# Mutating a minibinder against a Microbacteriaceae tail assembly chaperone

The target, a tail assembly chaperone from Microbacteriaceae: MATRATKPAPAFTDADFDNWTEDDEDKAIAALAPDVKHIIVEKKFVGRFEDGVIVQLPLNITLDDLDALSESTENPVEQVKSMLRTIGGEDAVREFSAHNFTETLAMTTRFFDVFQRVAGAKLPES

The starting binder, 66 residues long: MSLSEEEKRRALLRLISKMRKKLSELQAKVIANDGDDDDEEEEEYAEYFFSLFRDFFREMREILRQ

Co-folded model of the target and the binder:
Amino acid sequence: MATRATKPAPAFTDADFDNWTEDDEDKAIAALAPDVKHIIVEKKFVGRFEDGVIVQLPLNITLDDLDALSESTENPVEQVKSMLRTIGGEDAVREFSAHNFTETLAMTTRFFDVFQRVAGAKLPES
Amino acid sequence: MSLSEEEKRRALLRLISKMRKKLSELQAKVIANDGDDDDEEEEEYAEYFFSLFRDFFREMREILRQ
């Protein structure tokens, strides 16, 4: 077996530091943001986490849906799971719970951006 | 006091806008901290996120019931 020496860890050069710009920093920080994406199909928000897992949430939430939510005094995490279960089913609970906080936050932010645009589109013209 | 349908819609849009702003601010803090190994700080952000989520739907229900 021809075994190569283990590759050394990348070494940093003076040029790496001296040539670093504010634009490089901005791009590097932006790349740390979770790479979640979404599409809209019919009346559903369809989100994709970085690992390719799909979550589907309705964009048409009704008062009946909200009235079905538990008013339990359970801990806040269980209340949020109950809300997700009501609007997106057990799949939504599982897929959100399986991902780290930064991805979950990014997905939720995208959902509410779309949700606001849908709700705004239904307002009467002034 | 009850609200008209238009008043409910306006209140809901204000609520959603407030939620979006808070989520965007939280996301920016989480990214800027890049707390690679700071699990305690991430837990605090997560608790705040859960409270925002819970409060949003509670408030939405209260608006729509008006």

The binder lays two helices across a largely hydrophobic site. Helix 1 follows the target from F101 to P124, passing the polar D113 and Q116. Helix 2 shares part of that surface and also covers target L66, V80 and M83. All structures and binding effects here are computed, not measured.

Each step mutates the template, meaning the best design so far.

## F49→M/F57→R

What happens when two helix 2 phenylalanines become methionine and arginine?

The modelled interaction holds about level, and the template stays. M49 keeps most of the ring's contacts. R57 leaves target I61, L66 and F112 but hydrogen-bonds to the backbone of L69 and E71, which may offset the lost packing.

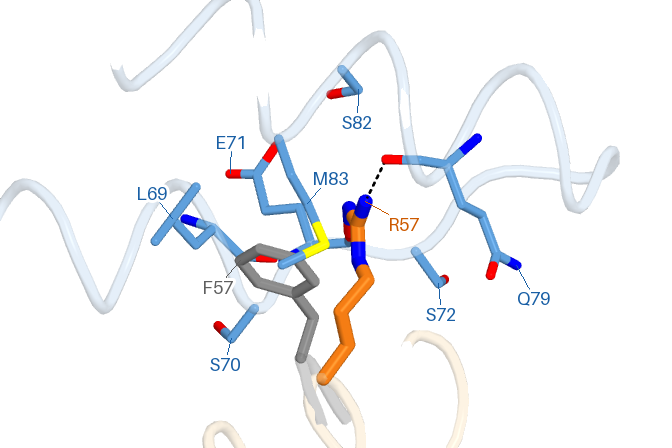
F57→R near target L69 and E71, with the old binder laid onto the new pose (old side chain gray, new orange, target blue). Here and below, any dashes link polar atoms that lie close in one sampled model; a bond that most other predictions lack is treated as absent in the text.

## Q27→D/M60→Y

How do aspartate in helix 1 and tyrosine in helix 2 fare?

The modelled interaction gets weaker. In the template, Q27 touches target L105, and M60 meets target L66 and F115. The variant cannot be placed reliably, so a mismatch between these hydrophobic partners and the new polar groups is only a possibility.

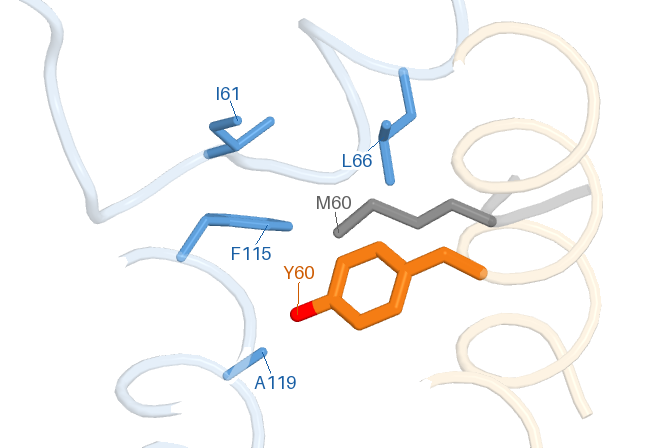
M60→Y beside target I61, L66 and F115.

## L26→P/R61→A

What follows from proline at 26 and alanine at 61?

A much weaker modelled interaction, with no dependable pose. L26 normally rests against target F101 and L105, and R61 against target L66. Proline probably disrupts helix 1, though the shortened side chain in helix 2 may also matter.

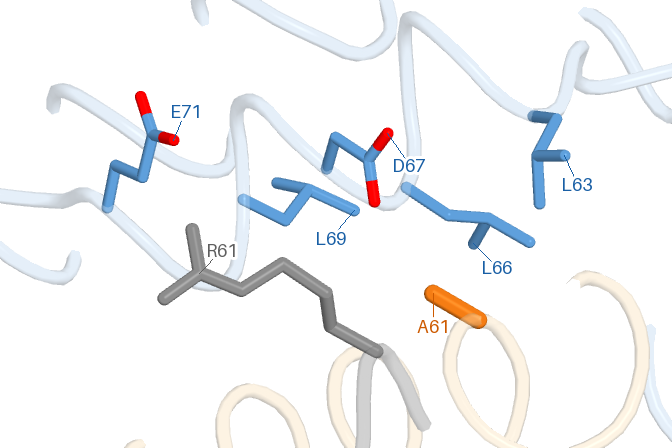
R61→A near target L66, D67 and E71.

## A11→L/R54→D

What about leucine in helix 1 plus a charge reversal in helix 2?

The modelled interaction gets much stronger, and this becomes the template. Residue 11 has no lasting target contact in either form. R54 only grazes target P76, Q79 and V80, whereas D54 settles against P76. Elsewhere, binder E5, L12 and I16 gain contacts while others lose some. These modest shifts do not clearly explain so large a gain.

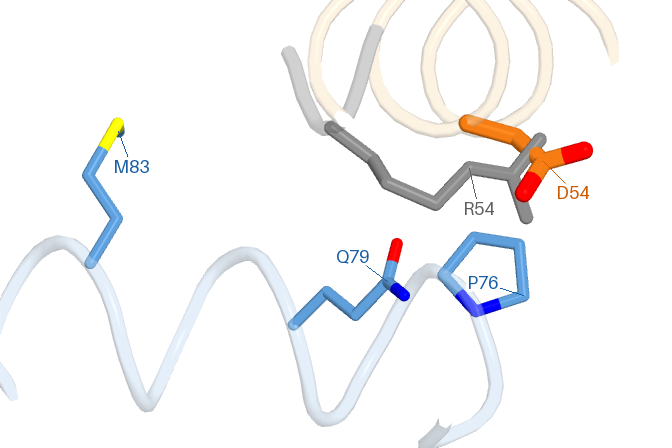
R54→D beside target P76, Q79 and M83.

## M60→W

How does tryptophan alone do at 60?

It weakens the modelled interaction. Methionine reaches target L66 and L69, while tryptophan keeps only L66, and the contacts just gained by helix 1 disappear. As with tyrosine, a rigid ring may fit less well than a flexible chain.

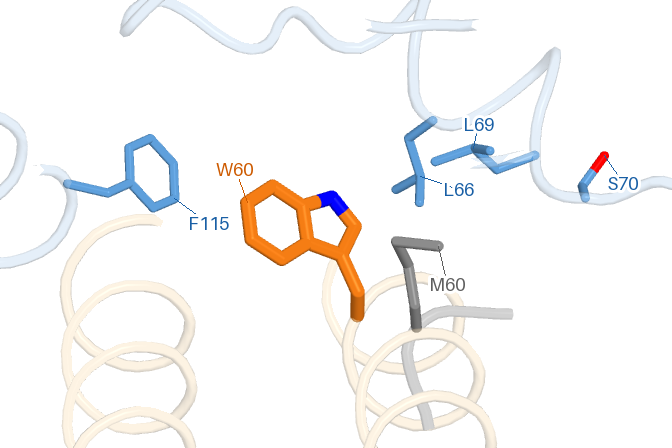
M60→W among target L66, L69 and F115.

## A46→I

What does isoleucine do at 46 in helix 2?

The modelled interaction strengthens, and the mutation is carried forward. Both residues touch target F101, but the larger hydrophobic side chain plausibly covers its ring better. Binder R9 and I31 also pick up target L123 and L32, respectively.

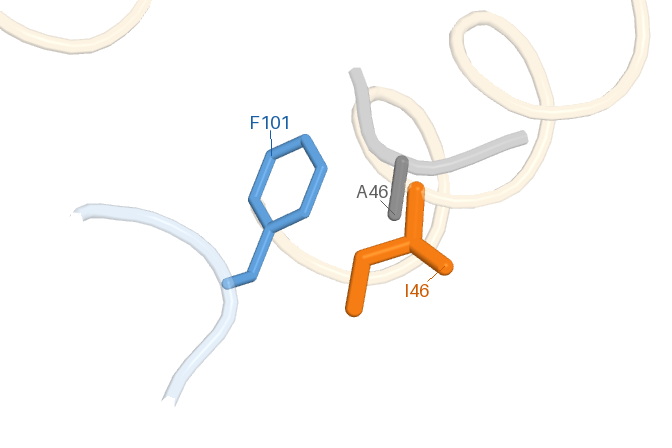
A46→I beside target F101.

## A28→S/V30→A

What comes of serine and alanine late in helix 1?

The modelled interaction becomes far weaker. In the template, A28 has no consistent partner, while V30 leans on target L105. Trimming valine may remove useful packing, but the new pose is too uncertain to tell.

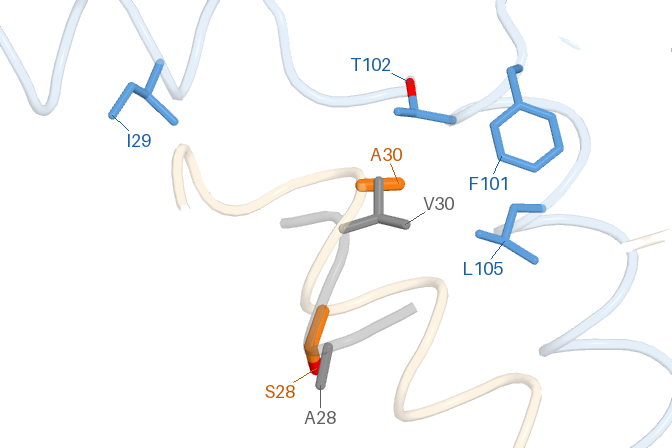
V30→A and A28→S near target I29, F101 and L105.

## L13→Q/I31→M

And glutamine at 13 with methionine at 31?

This pair greatly weakens the modelled interaction, leaving no trustworthy pose. The template's L13 lies against target A119, G120 and L123, and its I31 against target L32 and A33. A polar amide may suit the first patch poorly, although neither helix 1 mutation is tested alone.

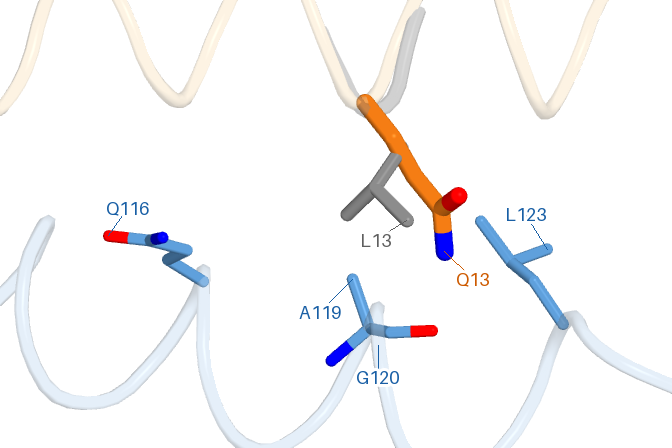
L13→Q near target A119, G120 and L123, with the variant laid onto the earlier pose.

## F57→I/L64→A

What if two hydrophobic side chains on helix 2 shrink?

The result is a weaker modelled interaction. I57 still meets target Q79 and M83, while residue 64 trades target L66 and D67 for L63. The smaller side chains may bury less surface.

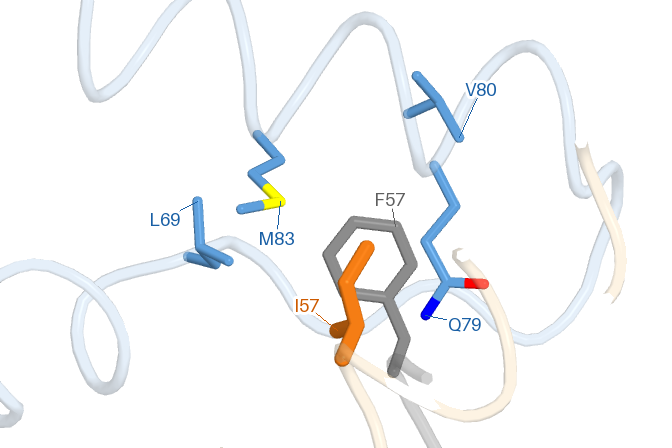
F57→I among target L69, Q79 and M83.

## E5→Y/R20→Q

What happens when helix 1 swaps two charges for tyrosine and glutamine?

The modelled interaction is essentially unchanged, so the template stays. Y5 rests on target L63, which glutamate only brushes. Q20 keeps target F112 and hydrogen-bonds to D113 instead of Q116, so one polar link may substitute for another.

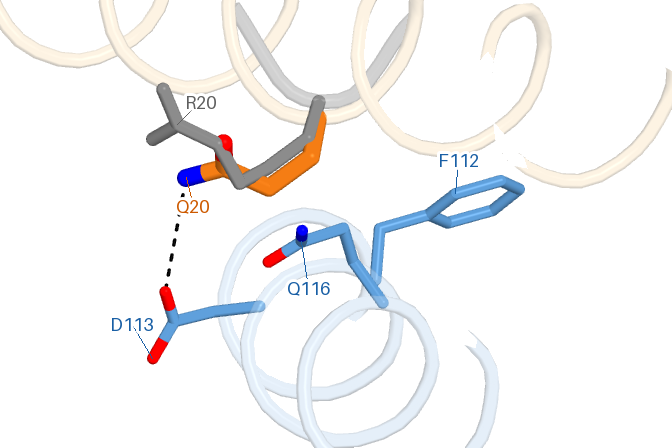
R20→Q beside target F112, D113 and Q116.

## S24→Q/F57→W

How do larger residues fare at 24 and 57?

The modelled interaction weakens sharply. Residue 24 in helix 1 only skims target T109 either way. W57 keeps target Q79 but exchanges M83 for L69. Its bulky ring may sit awkwardly, though the contacts hardly account for the size of the drop.

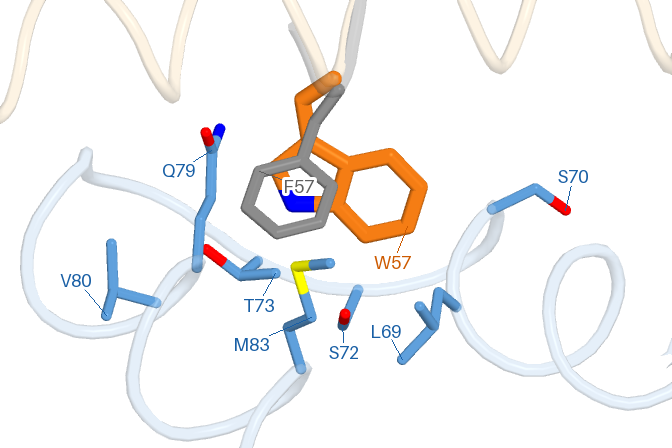
F57→W among target L69, Q79 and M83.

## R9→Q/L26→I

What do glutamine at 9 and isoleucine at 26 bring?

A far weaker modelled interaction, and the pose moves. Q9 gives up target L123 for hydrogen bonds to the A119 and G120 backbone, while I26 adds target F101 to L105. Meanwhile, binder L13 loses target L123, and binder S17 loses target Q116. The new contacts apparently fail to repay those losses.

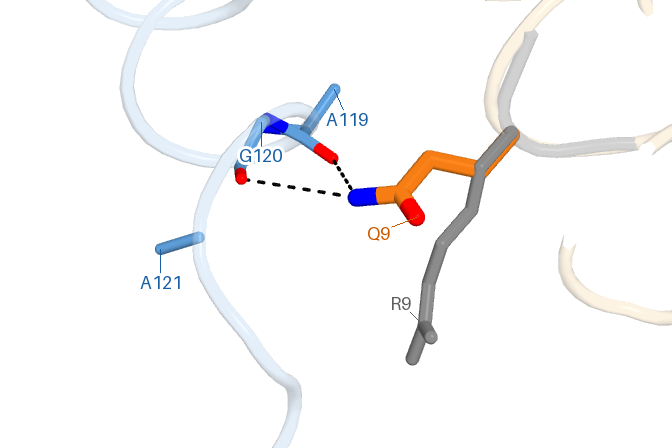
R9→Q near target A119 and G120, with the old binder laid onto the new pose.

## F56→Y/L64→K

What if helix 2 gains a hydroxyl and a positive charge?

The modelled interaction gets weaker. F56 sits against target F112, whereas Y56 merely grazes target L66. K64 stays by target D67 but loses L66. Both positions give up hydrophobic contact, a likely cause.

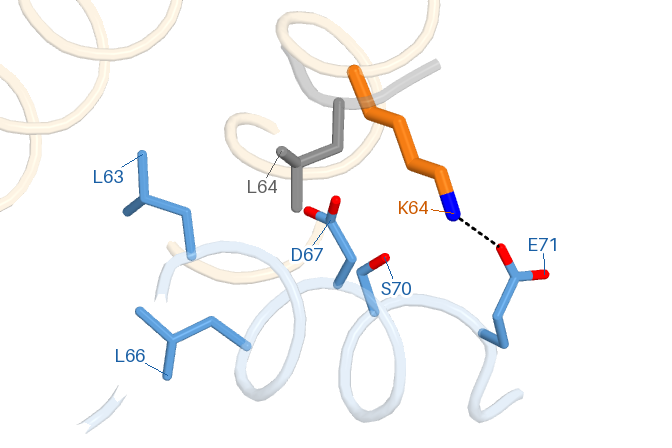
L64→K near target L63, L66 and D67.

## L13→Y/F53→L

What about adding a ring at 13 and removing one at 53?

The modelled interaction grows stronger, making this the template. Y13 retains target A119, G120 and L123 and adds Q116, so tyrosine may suit this border between nonpolar and polar surface. L53 in helix 2 keeps target V80 and F112 while releasing M83 and T108. The two effects cannot be separated.

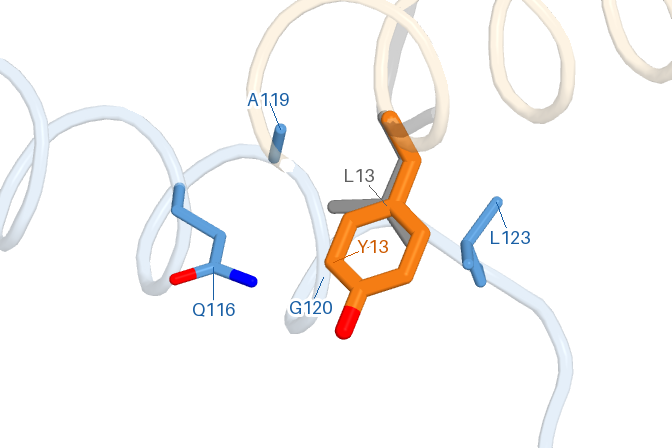
L13→Y near target Q116, A119 and L123, with the old binder laid onto the new pose.

## R20→A

How does alanine alone do at 20?

It makes the modelled interaction much weaker. A20 still touches target F112 and Q116, but the D113 contact and the hydrogen bond to Q116 are gone. Since glutamine is tolerated, reach and hydrogen bonding seem to matter more than charge.

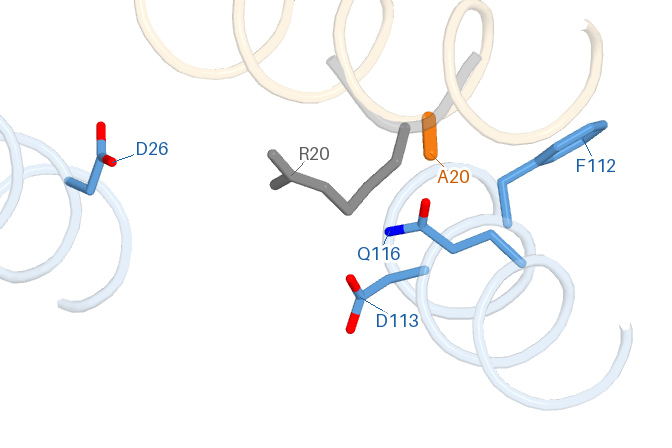
R20→A beside target F112, D113 and Q116.

## I16→V/R20→I

And isoleucine at 20, paired with valine one turn away?

The modelled interaction weakens. V16 keeps target F115 and Q116 and adds F112. Like alanine, I20 misses target D113 and has no side-chain hydrogen bond, which fits a preference for a polar tip here.

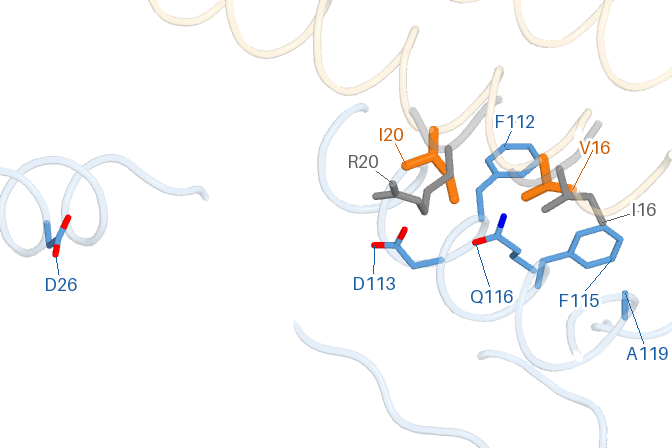
R20→I and I16→V near target F112, D113, F115 and Q116.

## R9→K/F50→L

What comes of lysine in helix 1 and leucine in helix 2?

A weaker modelled interaction. K9 touches target K122, as arginine does. L50 holds target V77 and V80 but loses P76, and binder R58 loses its hydrogen bonds to the backbone of target S70 and S72. The phenylalanine ring may help seat this stretch of helix 2.

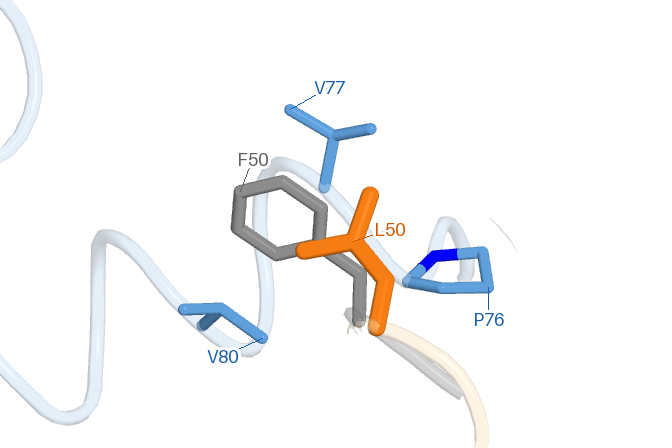
F50→L beside target P76, V77 and V80.

## L23→M/E25→D

How do methionine and aspartate fare midway along helix 1?

They leave the modelled interaction about where it is, and neither is kept. Residue 23 retains target T108 and exchanges F112 for T109, apparently an even trade. Residue 25 has no persistent target contact in either form.

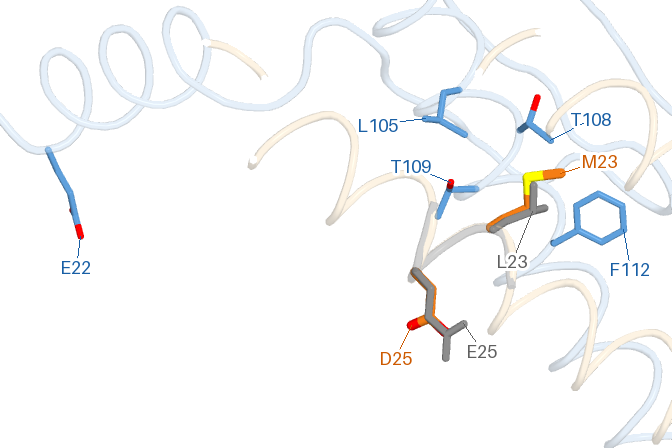
L23→M and E25→D near target T108, T109 and F112.

## What does this target want from a binder?

The best design carries A11→L/L13→Y/A46→I/F53→L/R54→D: MSLSEEEKRRLLYRLISKMRKKLSELQAKVIANDGDDDDEEEEEYIEYFFSLLDDFFREMREILRQ

Its modelled interaction is much stronger than the starting binder's, and its interface is predicted with confidence.

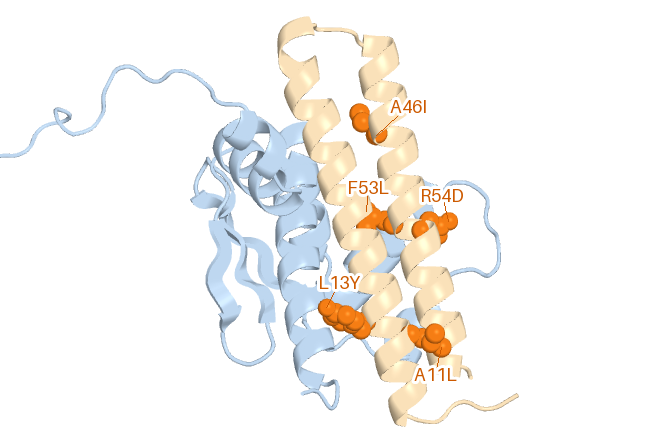
The final complex, with the target pale blue, the binder pale orange and side chains that differ from the start as orange spheres.

The predictions favor a broad hydrophobic face. Binder V30, I46 and F49 gather around target F101. Binder M19, L23, L53 and F56 cover target F112, while binder F50, F57 and M60 extend the face over target V80, M83 and L66. Of the retained mutations, only isoleucine at 46 shows its benefit alone. L11 with D54, and Y13 with L53, are favored as pairs.

They also favor a long, hydrogen-bonding side chain at binder position 20, facing target D113 and Q116. In the final model, binder R58, R61 and R65 add polar links to the target stretch from D67 to S72.

The clearest predicted liabilities are alanine at 20 and tryptophan at 60. Paired mutations argue more tentatively against proline or isoleucine at 26, glutamine at 13, tryptophan or isoleucine at 57, smaller residues at 30 and 50, and replacing the binder's R9, F56 or L64.